# Designing a nanobody against sarcosine oxidase subunit gamma

The target, sarcosine oxidase subunit gamma from Ruegeria: MFDLQKTPACGNTLPARFGDCRATEAEARHITSLAPRNGQRQALSDALREDFGFGLPERGAVHAANGGFVCPFGHAHYLMVSDRSVEQLASFAHMTDQSSAWVTVELVGTSATEILARLAPVDLNPGAFPVNSILQTEVARIHAILIRFGLMEFRIMAPRSMAKSLAREVTRAARNVESRRNVHA

The starting nanobody (both chains are numbered sequentially): QVQLAESGGGLVQAGGSLRLSCAASGRTFLIYAMGWFRQAPGKERDFVAGIKGGEGRTYYADSVKGRFTITRDNYKNTLYLQMDSLKPEDTAVYYCKGLGFSDSTGDDYDVWGQGTLVTVSS

Predicted complex (target, then binder):
């Protein structure tokens, strides 16, 4: 019931489970690039708060509510993910539909941090990378957006053309973590 | 291990409202989705509403859309179901469910609360 998928970009590699960790391709979402019009950043933020329950985030943060979220994306740009129409924001921002440009891999479980540590050059301790934080970083040498939505819950957003490579590398790292844990048991 | 405890059920007249709560305790970080199910006498347990992920994406059965609202307080590890415009056919035992994964073998891990009775009189 909770996981509905239409056309997988990752092929047959996902979904996959590795001990206490699950990697899945997230269901397709509306993804929109938002560039505030001159002088309209605050108005855009206010409109987002009114309509979606969150304003524009500061650098390094993700704001999320009501099933949607917004994160920083490049200089003075934002990436908005939602299941609802965002056309009412057009007065405040230049908008570009990017729904088919991205793949999102969900990584959830007690091993998630250890798996990511093999793939990304980032400090994944919660003090350094808190919940509701975002990093633009390489994941398995793929330039990606990494989001932490919970202590054990991550999203990796990458160019859709790289979906199979991302899935393969996540799977490989997860198997390596699972193997090491089994040996030390 | 995660434990779920429902509260807030009771008797209410048709057209009325109730708010159900489900408090989660224990290793709550293993739960990645939560939801409400209900079971009327002589019937199977049916999905009512669910909430998934850190962004709080919600799902509703058609029979409750527009009348019920699921919410979650991640700080308190508590799931809520606001039930408005209640009808006699909403009478059921309501169960909280958490969906996660096993920390030992990797099978999906379901946890259920004890249930709370909602009776809607005409």
């Amino acid at each position: 019931m909770f996981d509905l998928q239409k056309t997988p970009a990752c092929g047959n590699t996902l979904p996959a489970r590795f001990g206490d960790c699950r990697a899945t391709e997230a269901e397709a979402r509306h993804i929109t690039s938002l560039a505030p019009r001159n002088g309209q950043r605050q108005a855009l933020s206010d409109a987002l708060r009114e309509d979606f329950g969150f304003g524009l985030p500061e650098r390094g943060a993700v704001h999320a509510a009501n099933g949607g979220f917004v994160c920083p994306f490049g200089h003075a740009h934002y990436l908005m993910v939602s299941d609802r129409s965002v056309e009412q924001l057009a007065s405040f921002a230049h908008m570009t539909d990017q729904s088919s440009a991205w793949v999102t891999v969900e990584l959830v479980g007690t091993s998630a941090t250890e798996i990511l540590a093999r793939l990304a050059p980032v400090d994944l301790n919660p003090g350094a990378f808190p919940v509701n934080s975002i990093l633009q970083t390489e994941v398995a040498r793929i330039h990606a957006i990494l989001i932490r939505f919970g202590l054990m819950e991550f999203r990796i957003m990458a160019p859709r053309s790289m979906a199979k490579s991302l899935a393969r590398e996540v799977t490989r790292a997860a198997r390596n973590v699972e193997s090491r844990r089994n040996v030390h048991a | 291990q995660v434990q779920l405890a429902e509260s807030g059920g009771g008797l209410v007249q048709a057209g009325g409202s109730l708010r159900l709560s489900c408090a989660a305790s224990g290793r709550t970080f293993l739960i990645y989705a939560m939801g409400w199910f209900r079971q009327a006498p002589g019937k199977e347990r049916d999905f009512v509403a669910g909430i998934k992920g850190g962004e709080g994406r919600t799902y509703y059965a058609d029979s409750v859309k527009g009348r019920f609202t699921i919410t979650r307080d991640n700080y308190k590890n508590t799931l809520y179901l606001q039930m408005d415009s209640l009808k006699p056919e909403d009478t059921a035992v309501y169960y909280c469910k958490g969906l996660g994964f096993s920390d030992s073998t990797g099978d999906d891990y379901d946890v259920w609360g004890q249930g709370t009775l909602v009776t809607v009189s005409s």

All structures here are modeled, so every binding effect is a prediction rather than a measurement.

## Variant 1

Binder Lys52 grazes target Glu106, and the backbone of binder Gly54 hydrogen-bonds to target Glu153. Is Lys52Arg+Gly54Ala a predicted upgrade over the starting design?

No, it is a predicted downgrade, and the start remains the running best. No reliable pose emerges, so contacts cannot explain the loss.

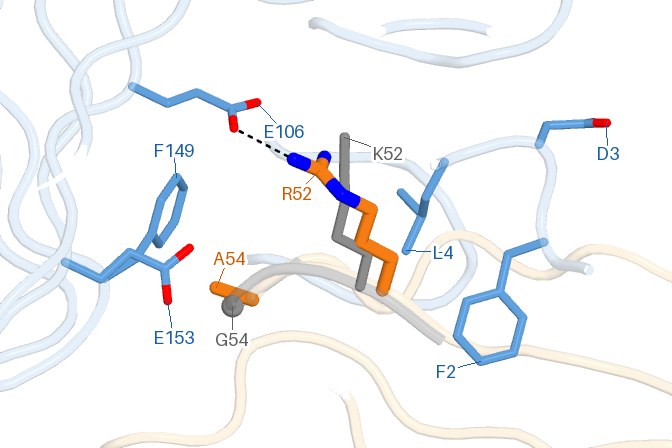
Lys52Arg+Gly54Ala near target Glu106, Phe149 and Glu153, with old side chains gray, new ones orange and target residues blue. The close-ups each come from a single predicted structure, whose polar contacts are dashed; some don't hold up in repeat predictions, and the text doesn't count them.

## Variant 2

Binder Glu55 forms salt bridges with target Arg29 and Arg155, and binder Arg57 with target Glu27 and Asp83. What is the call on Glu55Thr+Arg57Trp: keep, cut or indifferent?

Cut; predicted binding worsens sharply. The pose is uncertain, but removing both charged side chains may cost too many salt bridges.

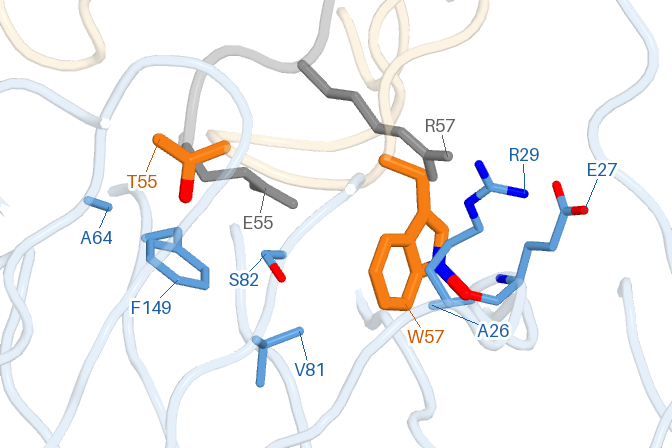
Glu55Thr+Arg57Trp near target Glu27, Arg29 and Phe149.

## Variant 3

Binder Lys52 skims target Glu106, while binder Arg57 pairs with target Glu27 and Asp83 beside the like-charged Arg29. Does Lys52Arg+Arg57Trp make a weaker or stronger predicted partner?

Much stronger, the prediction suggests, and it becomes the running best. Arg52 forms a salt bridge with target Glu106, while Trp57 lies against target Arg29, Gly67, Gly68 and Val81 through Asp83. Binder Tyr59 gains a hydrogen bond to target Arg29, which loses its bridge to binder Glu55. The broad indole ring probably suits this patch, though each mutation has already appeared in a losing pair.

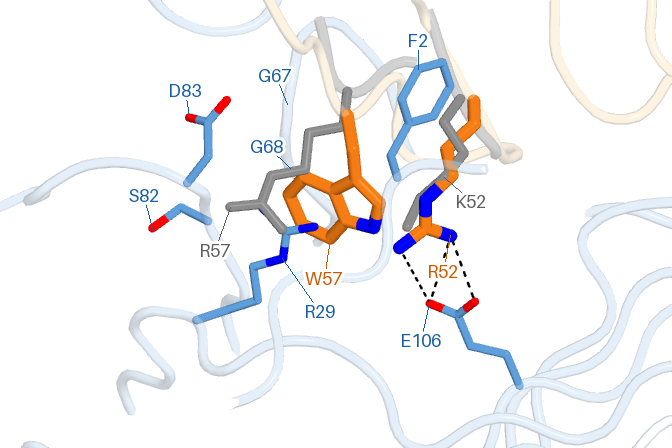
Lys52Arg+Arg57Trp near target Arg29, Gly67, Asp83 and Glu106.

## Variant 4

Binder Gly53 brushes target Glu153 and Arg155. Binder Glu55 bridges to target Arg155, rests on Phe69 and Phe149, and makes backbone hydrogen bonds with Gly67 and Gly68. Is Gly53Ser+Glu55Asp likely to hurt the interaction?

Yes, it is predicted to hurt badly, and no dependable pose results. Aspartate keeps the charge but may be too short to reach target Arg155.

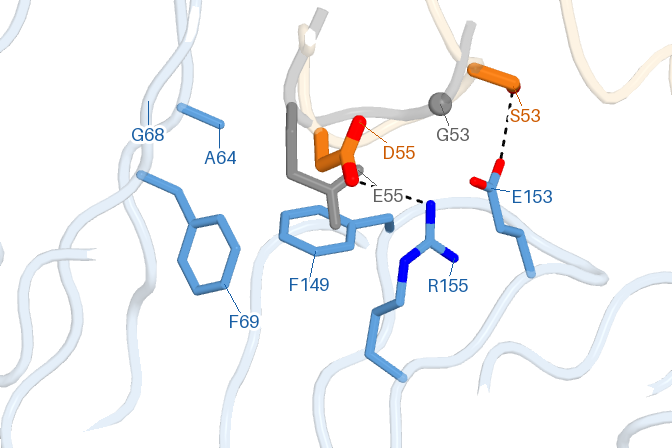
Gly53Ser+Glu55Asp near target Phe69, Phe149 and Arg155.

## Variant 5

Binder Tyr32 rests on target Val108, and binder Gly54 offers a backbone hydrogen bond to target Glu153. Does Tyr32Met+Gly54Ala sacrifice predicted binding strength?

No, predicted strength improves, making this the running best. Met32 retains the contact with target Val108, and Ala54 keeps the hydrogen bond while meeting target Phe149. That added nonpolar contact may help, although Gly54Ala also appears in the losing first variant.

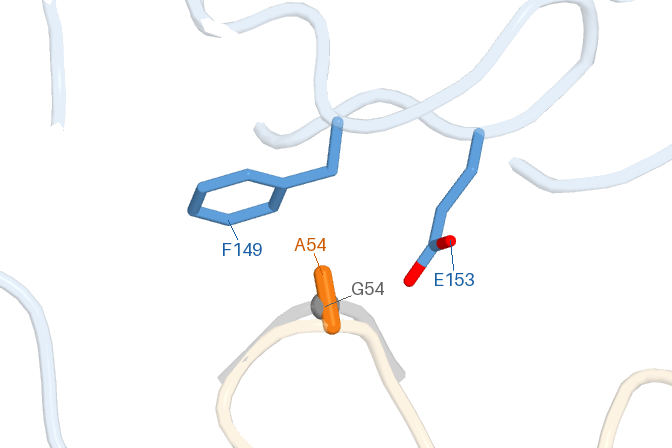
Gly54Ala beside target Phe149 and Glu153.

## Variant 6

Binder Gly50 has no lasting target contact, while binder Glu55 holds target Arg155 and the backbone of Asn66 through Gly68. Is Gly50Ser+Glu55Asp a predicted upgrade over the running best?

No, it is a steep predicted downgrade with an unresolved pose. A second loss involving Asp55 suggests that length matters, though Ser50 could also contribute.

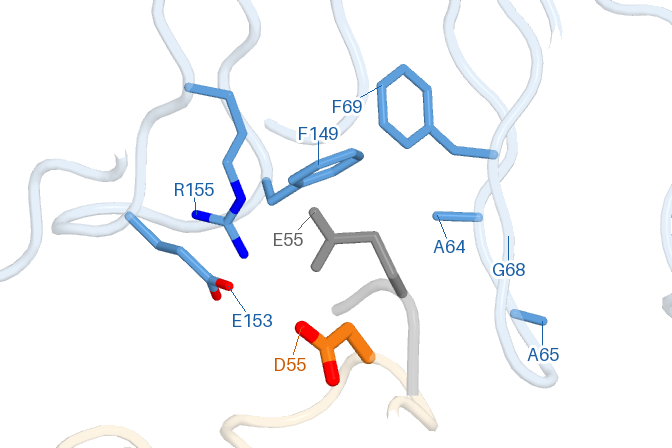
Glu55Asp, laid onto the earlier design's pose, near target Phe69, Phe149 and Arg155.

## Variant 7

Binder Leu99 grazes target Arg22, and binder Phe101 lies against target Gly109 and Met152. Should Leu99Glu+Phe101Ile be kept, cut or treated with indifference?

Kept; predicted binding improves, and this becomes the running best. Glu99 makes no stable target contact, while Ile101 settles against target Arg22 and Val108. The compact, branched side chain may fit better, but its effect is not isolated.

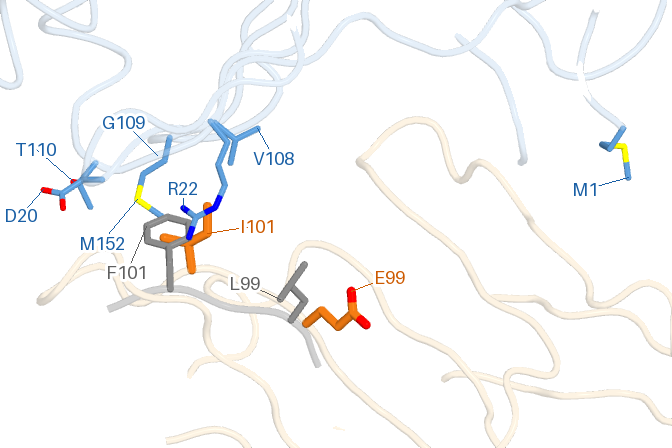
Leu99Glu+Phe101Ile near target Arg22, Val108, Gly109 and Met152.

## Variant 8

Binder Arg52 bridges to target Glu106, and binder Trp57 covers the patch around target Arg29, Gly67 and Asp83. Is Arg52Lys+Trp57Asp modeled as a weaker or stronger partner?

Far weaker, in the model. Lys52 loses the bridge. Asp57 pairs with target Arg29 but sits near the like-charged Asp83, probably a poor exchange for the ring's packing.

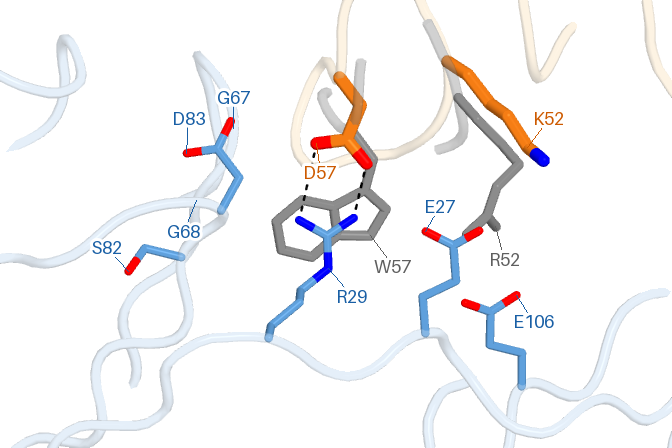
Arg52Lys+Trp57Asp near target Arg29, Asp83 and Glu106.

## Variant 9

Binder Gly53 lightly touches target Glu153 and Arg155, and binder Thr105 has no persistent contact. Would you expect Gly53Ala+Thr105Ser to hurt the interaction?

Yes, it is expected to hurt. Ala53 makes no lasting contact, Ser105 grazes target Asp20, and binder Tyr59 loses its hold on target Glu27. Replacing glycine may subtly reshape the CDR2 loop.

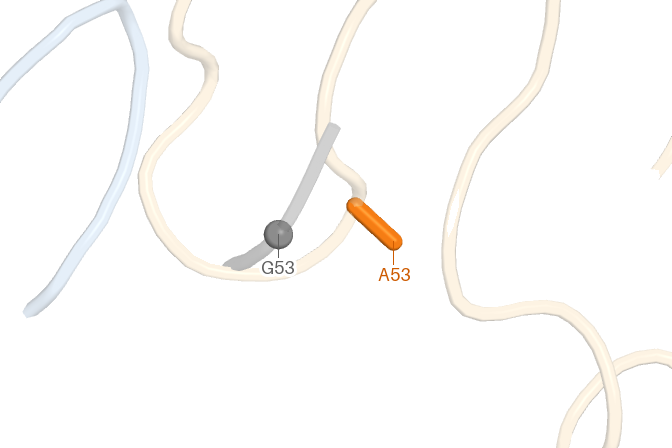
Gly53Ala, with the old binder laid onto the new pose and no target residue close enough to draw.

## Variant 10

Binder Tyr59 hydrogen-bonds to target Glu27 and Arg29, and binder Ser102 skims target Thr110. Does Tyr59Asp+Ser102Gly give up predicted strength?

Yes, predicted strength falls. Asp59 holds neither of tyrosine's partners, probably for lack of reach, and Gly102 only brushes target Asp20.

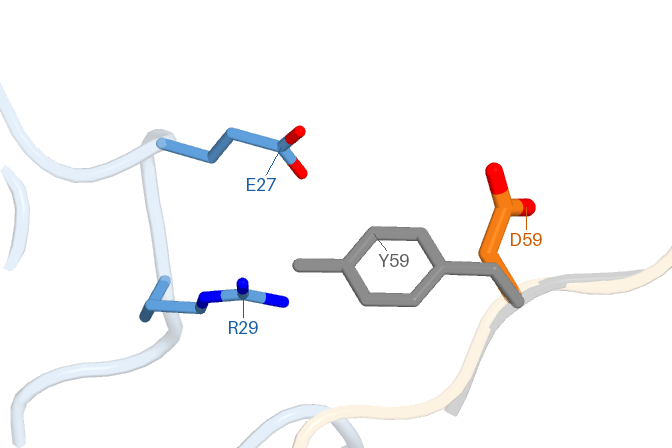
Tyr59Asp beside target Glu27 and Arg29.

## Variant 11

Binder Ala54 touches target Phe149, and binder Trp57 spans from target Arg29 to Ser82 and Asp83. Is Ala54Phe+Trp57Phe an upgrade in predicted binding?

No, it is a large predicted downgrade. Phe54 adds contacts with target Ala64 and Asn132, but Phe57 loses target Gly68, Val81 and Ser82. Reduced coverage at 57 or excess bulk at 54 could be responsible.

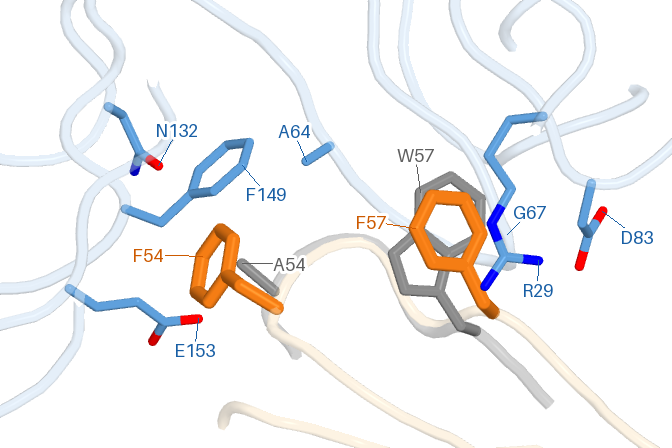
Ala54Phe+Trp57Phe near target Arg29, Asp83, Asn132 and Phe149.

## Variant 12

Binder Glu55 pairs with target Arg155, and binder Ile101 rests on target Arg22 and Val108. For Glu55Tyr+Ile101Tyr, is it keep, cut or indifferent?

Cut; computed binding drops steeply, leaving no trustworthy pose. Tyrosine cannot replace the salt bridge, and either ring may crowd its site.

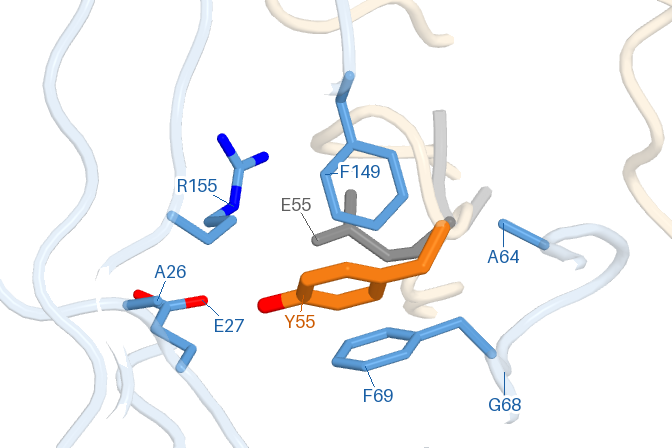
Glu55Tyr near target Phe69, Phe149 and Arg155.

## Variant 13

Binder Ala54 meets target Phe149, while binder Ile101 meets target Arg22 and Val108. Is Ala54Gly+Ile101Phe predicted to bind more weakly or more strongly?

Much more weakly, by prediction. Phe101 keeps both partners. Gly54 hydrogen-bonds to target Glu153 but leaves Phe149, and binder Glu55 and Gly56 lose their backbone bonds to the target's Gly67–Gly68 stretch. That lost pairing may explain the drop.

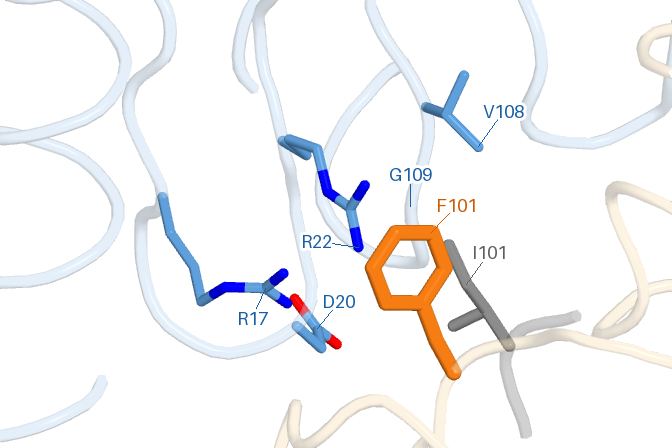
Ile101Phe near target Arg22 and Val108.

## Variant 14

Binder Ala54 sits against target Phe149, and binder Asp107 grazes target Arg17 and Arg22. Is Ala54Tyr+Asp107Ile likely to harm the interaction?

Yes, the predicted harm is large. Tyr54 adds hydrogen bonds to target Asn132 and Glu153, while Ile107 merely skims target Asp20. However, binder Ile101 loses its packing and binder Glu55 its bond to target Gly68. The ring may displace the binder, or the lost negative charge may matter.

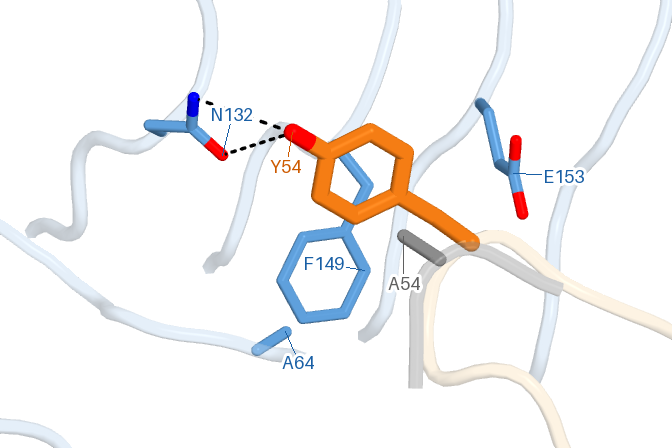
Ala54Tyr near target Ala64, Asn132, Phe149 and Glu153.

## Variant 15

Binder Arg52 pairs with target Glu106, and binder Trp57 blankets the patch around target Gly67 and Asp83. Does Arg52His+Trp57Tyr sacrifice predicted strength?

Yes, much predicted strength is lost, and the pose is unclear. Histidine is shorter and mostly uncharged, and tyrosine presumably covers less surface.

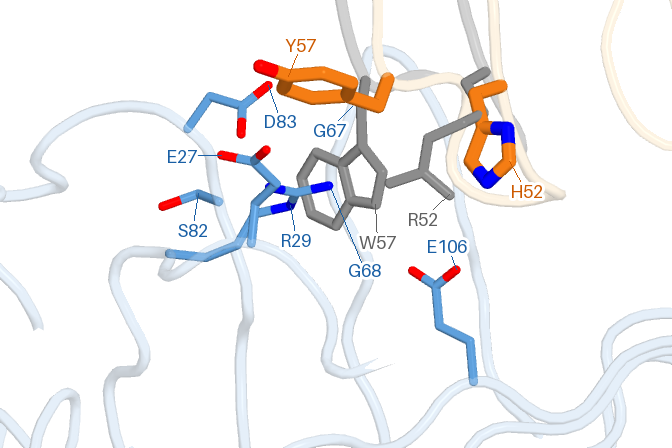
Arg52His+Trp57Tyr near target Arg29, Gly67, Asp83 and Glu106.

## Variant 16

Binder Trp57 lies across target Arg29, Gly67 and their neighbors, and binder Ile101 touches target Arg22 and Val108. Is Trp57Ala+Ile101Phe a predicted upgrade over the running best?

No, it is a major predicted downgrade without a convincing pose. Alanine probably leaves the patch bare, though Phe101 may share the cost.

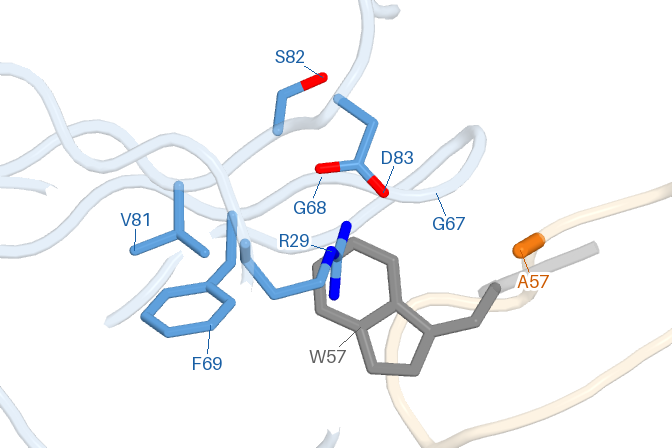
Trp57Ala near target Arg29, Gly67, Val81 and Asp83.

## Variant 17

Binder Gly56 makes a backbone hydrogen bond with target Gly67, and binder Ser102 brushes target Thr110. What is the call on Gly56Thr+Ser102Tyr: keep, cut or indifferent?

Cut; predicted binding worsens greatly, and no firm pose emerges. Branched threonine may distort the backbone pairing, but Tyr102 cannot be ruled out.

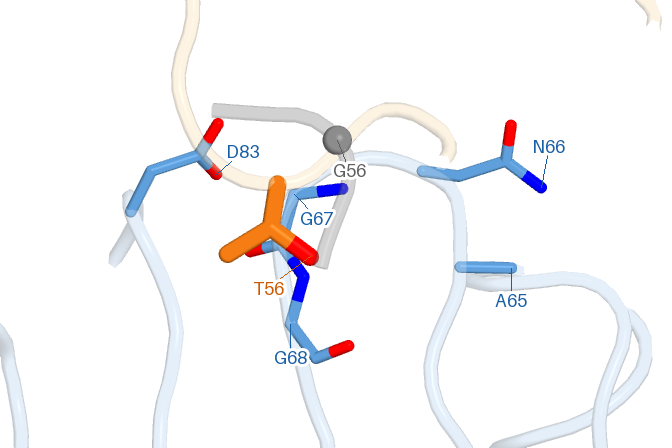
Gly56Thr, laid onto the earlier design's pose, near target Asn66, Gly67 and Gly68.

## The overall best

Variant 7 carries Tyr32Met+Lys52Arg+Gly54Ala+Arg57Trp+Leu99Glu+Phe101Ile. It is predicted to bind far better than the start, with a confidently modeled interface.

Its sequence: QVQLAESGGGLVQAGGSLRLSCAASGRTFLIMAMGWFRQAPGKERDFVAGIRGAEGWTYYADSVKGRFTITRDNYKNTLYLQMDSLKPEDTAVYYCKGEGISDSTGDDYDVWGQGTLVTVSS

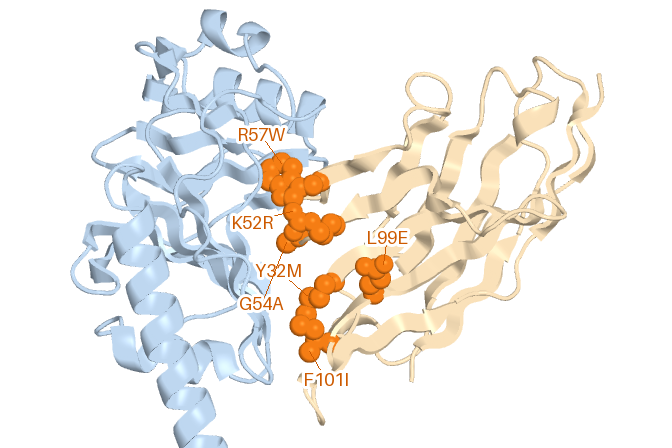
The final complex, with target pale blue, binder pale orange and side chains that differ from the start as orange spheres.

## What this target wants

The predictions favor an interface led by the binder's CDR2. Arg52 reaches target Glu106, a small Ala54 meets target Phe149, and a long, acidic Glu55 pairs with target Arg155. The backbone of binder Glu55 and Gly56 bonds to the target's Gly67–Gly68 stretch. Broad Trp57 covers the adjacent patch, and Tyr59 hydrogen-bonds to target Glu27 and Arg29.

Elsewhere, the models favor nonpolar Met32 and Ile101 against target Val108, and retain acidic Asp108 on the binder opposite target Arg17 and Arg22.

The predictions argue against replacing binder Glu55, Gly53 or Gly56, shortening positions 52, 57 or 59, and placing rings at 54 or 101. Because mutations come in pairs throughout, each single-position preference remains an inference.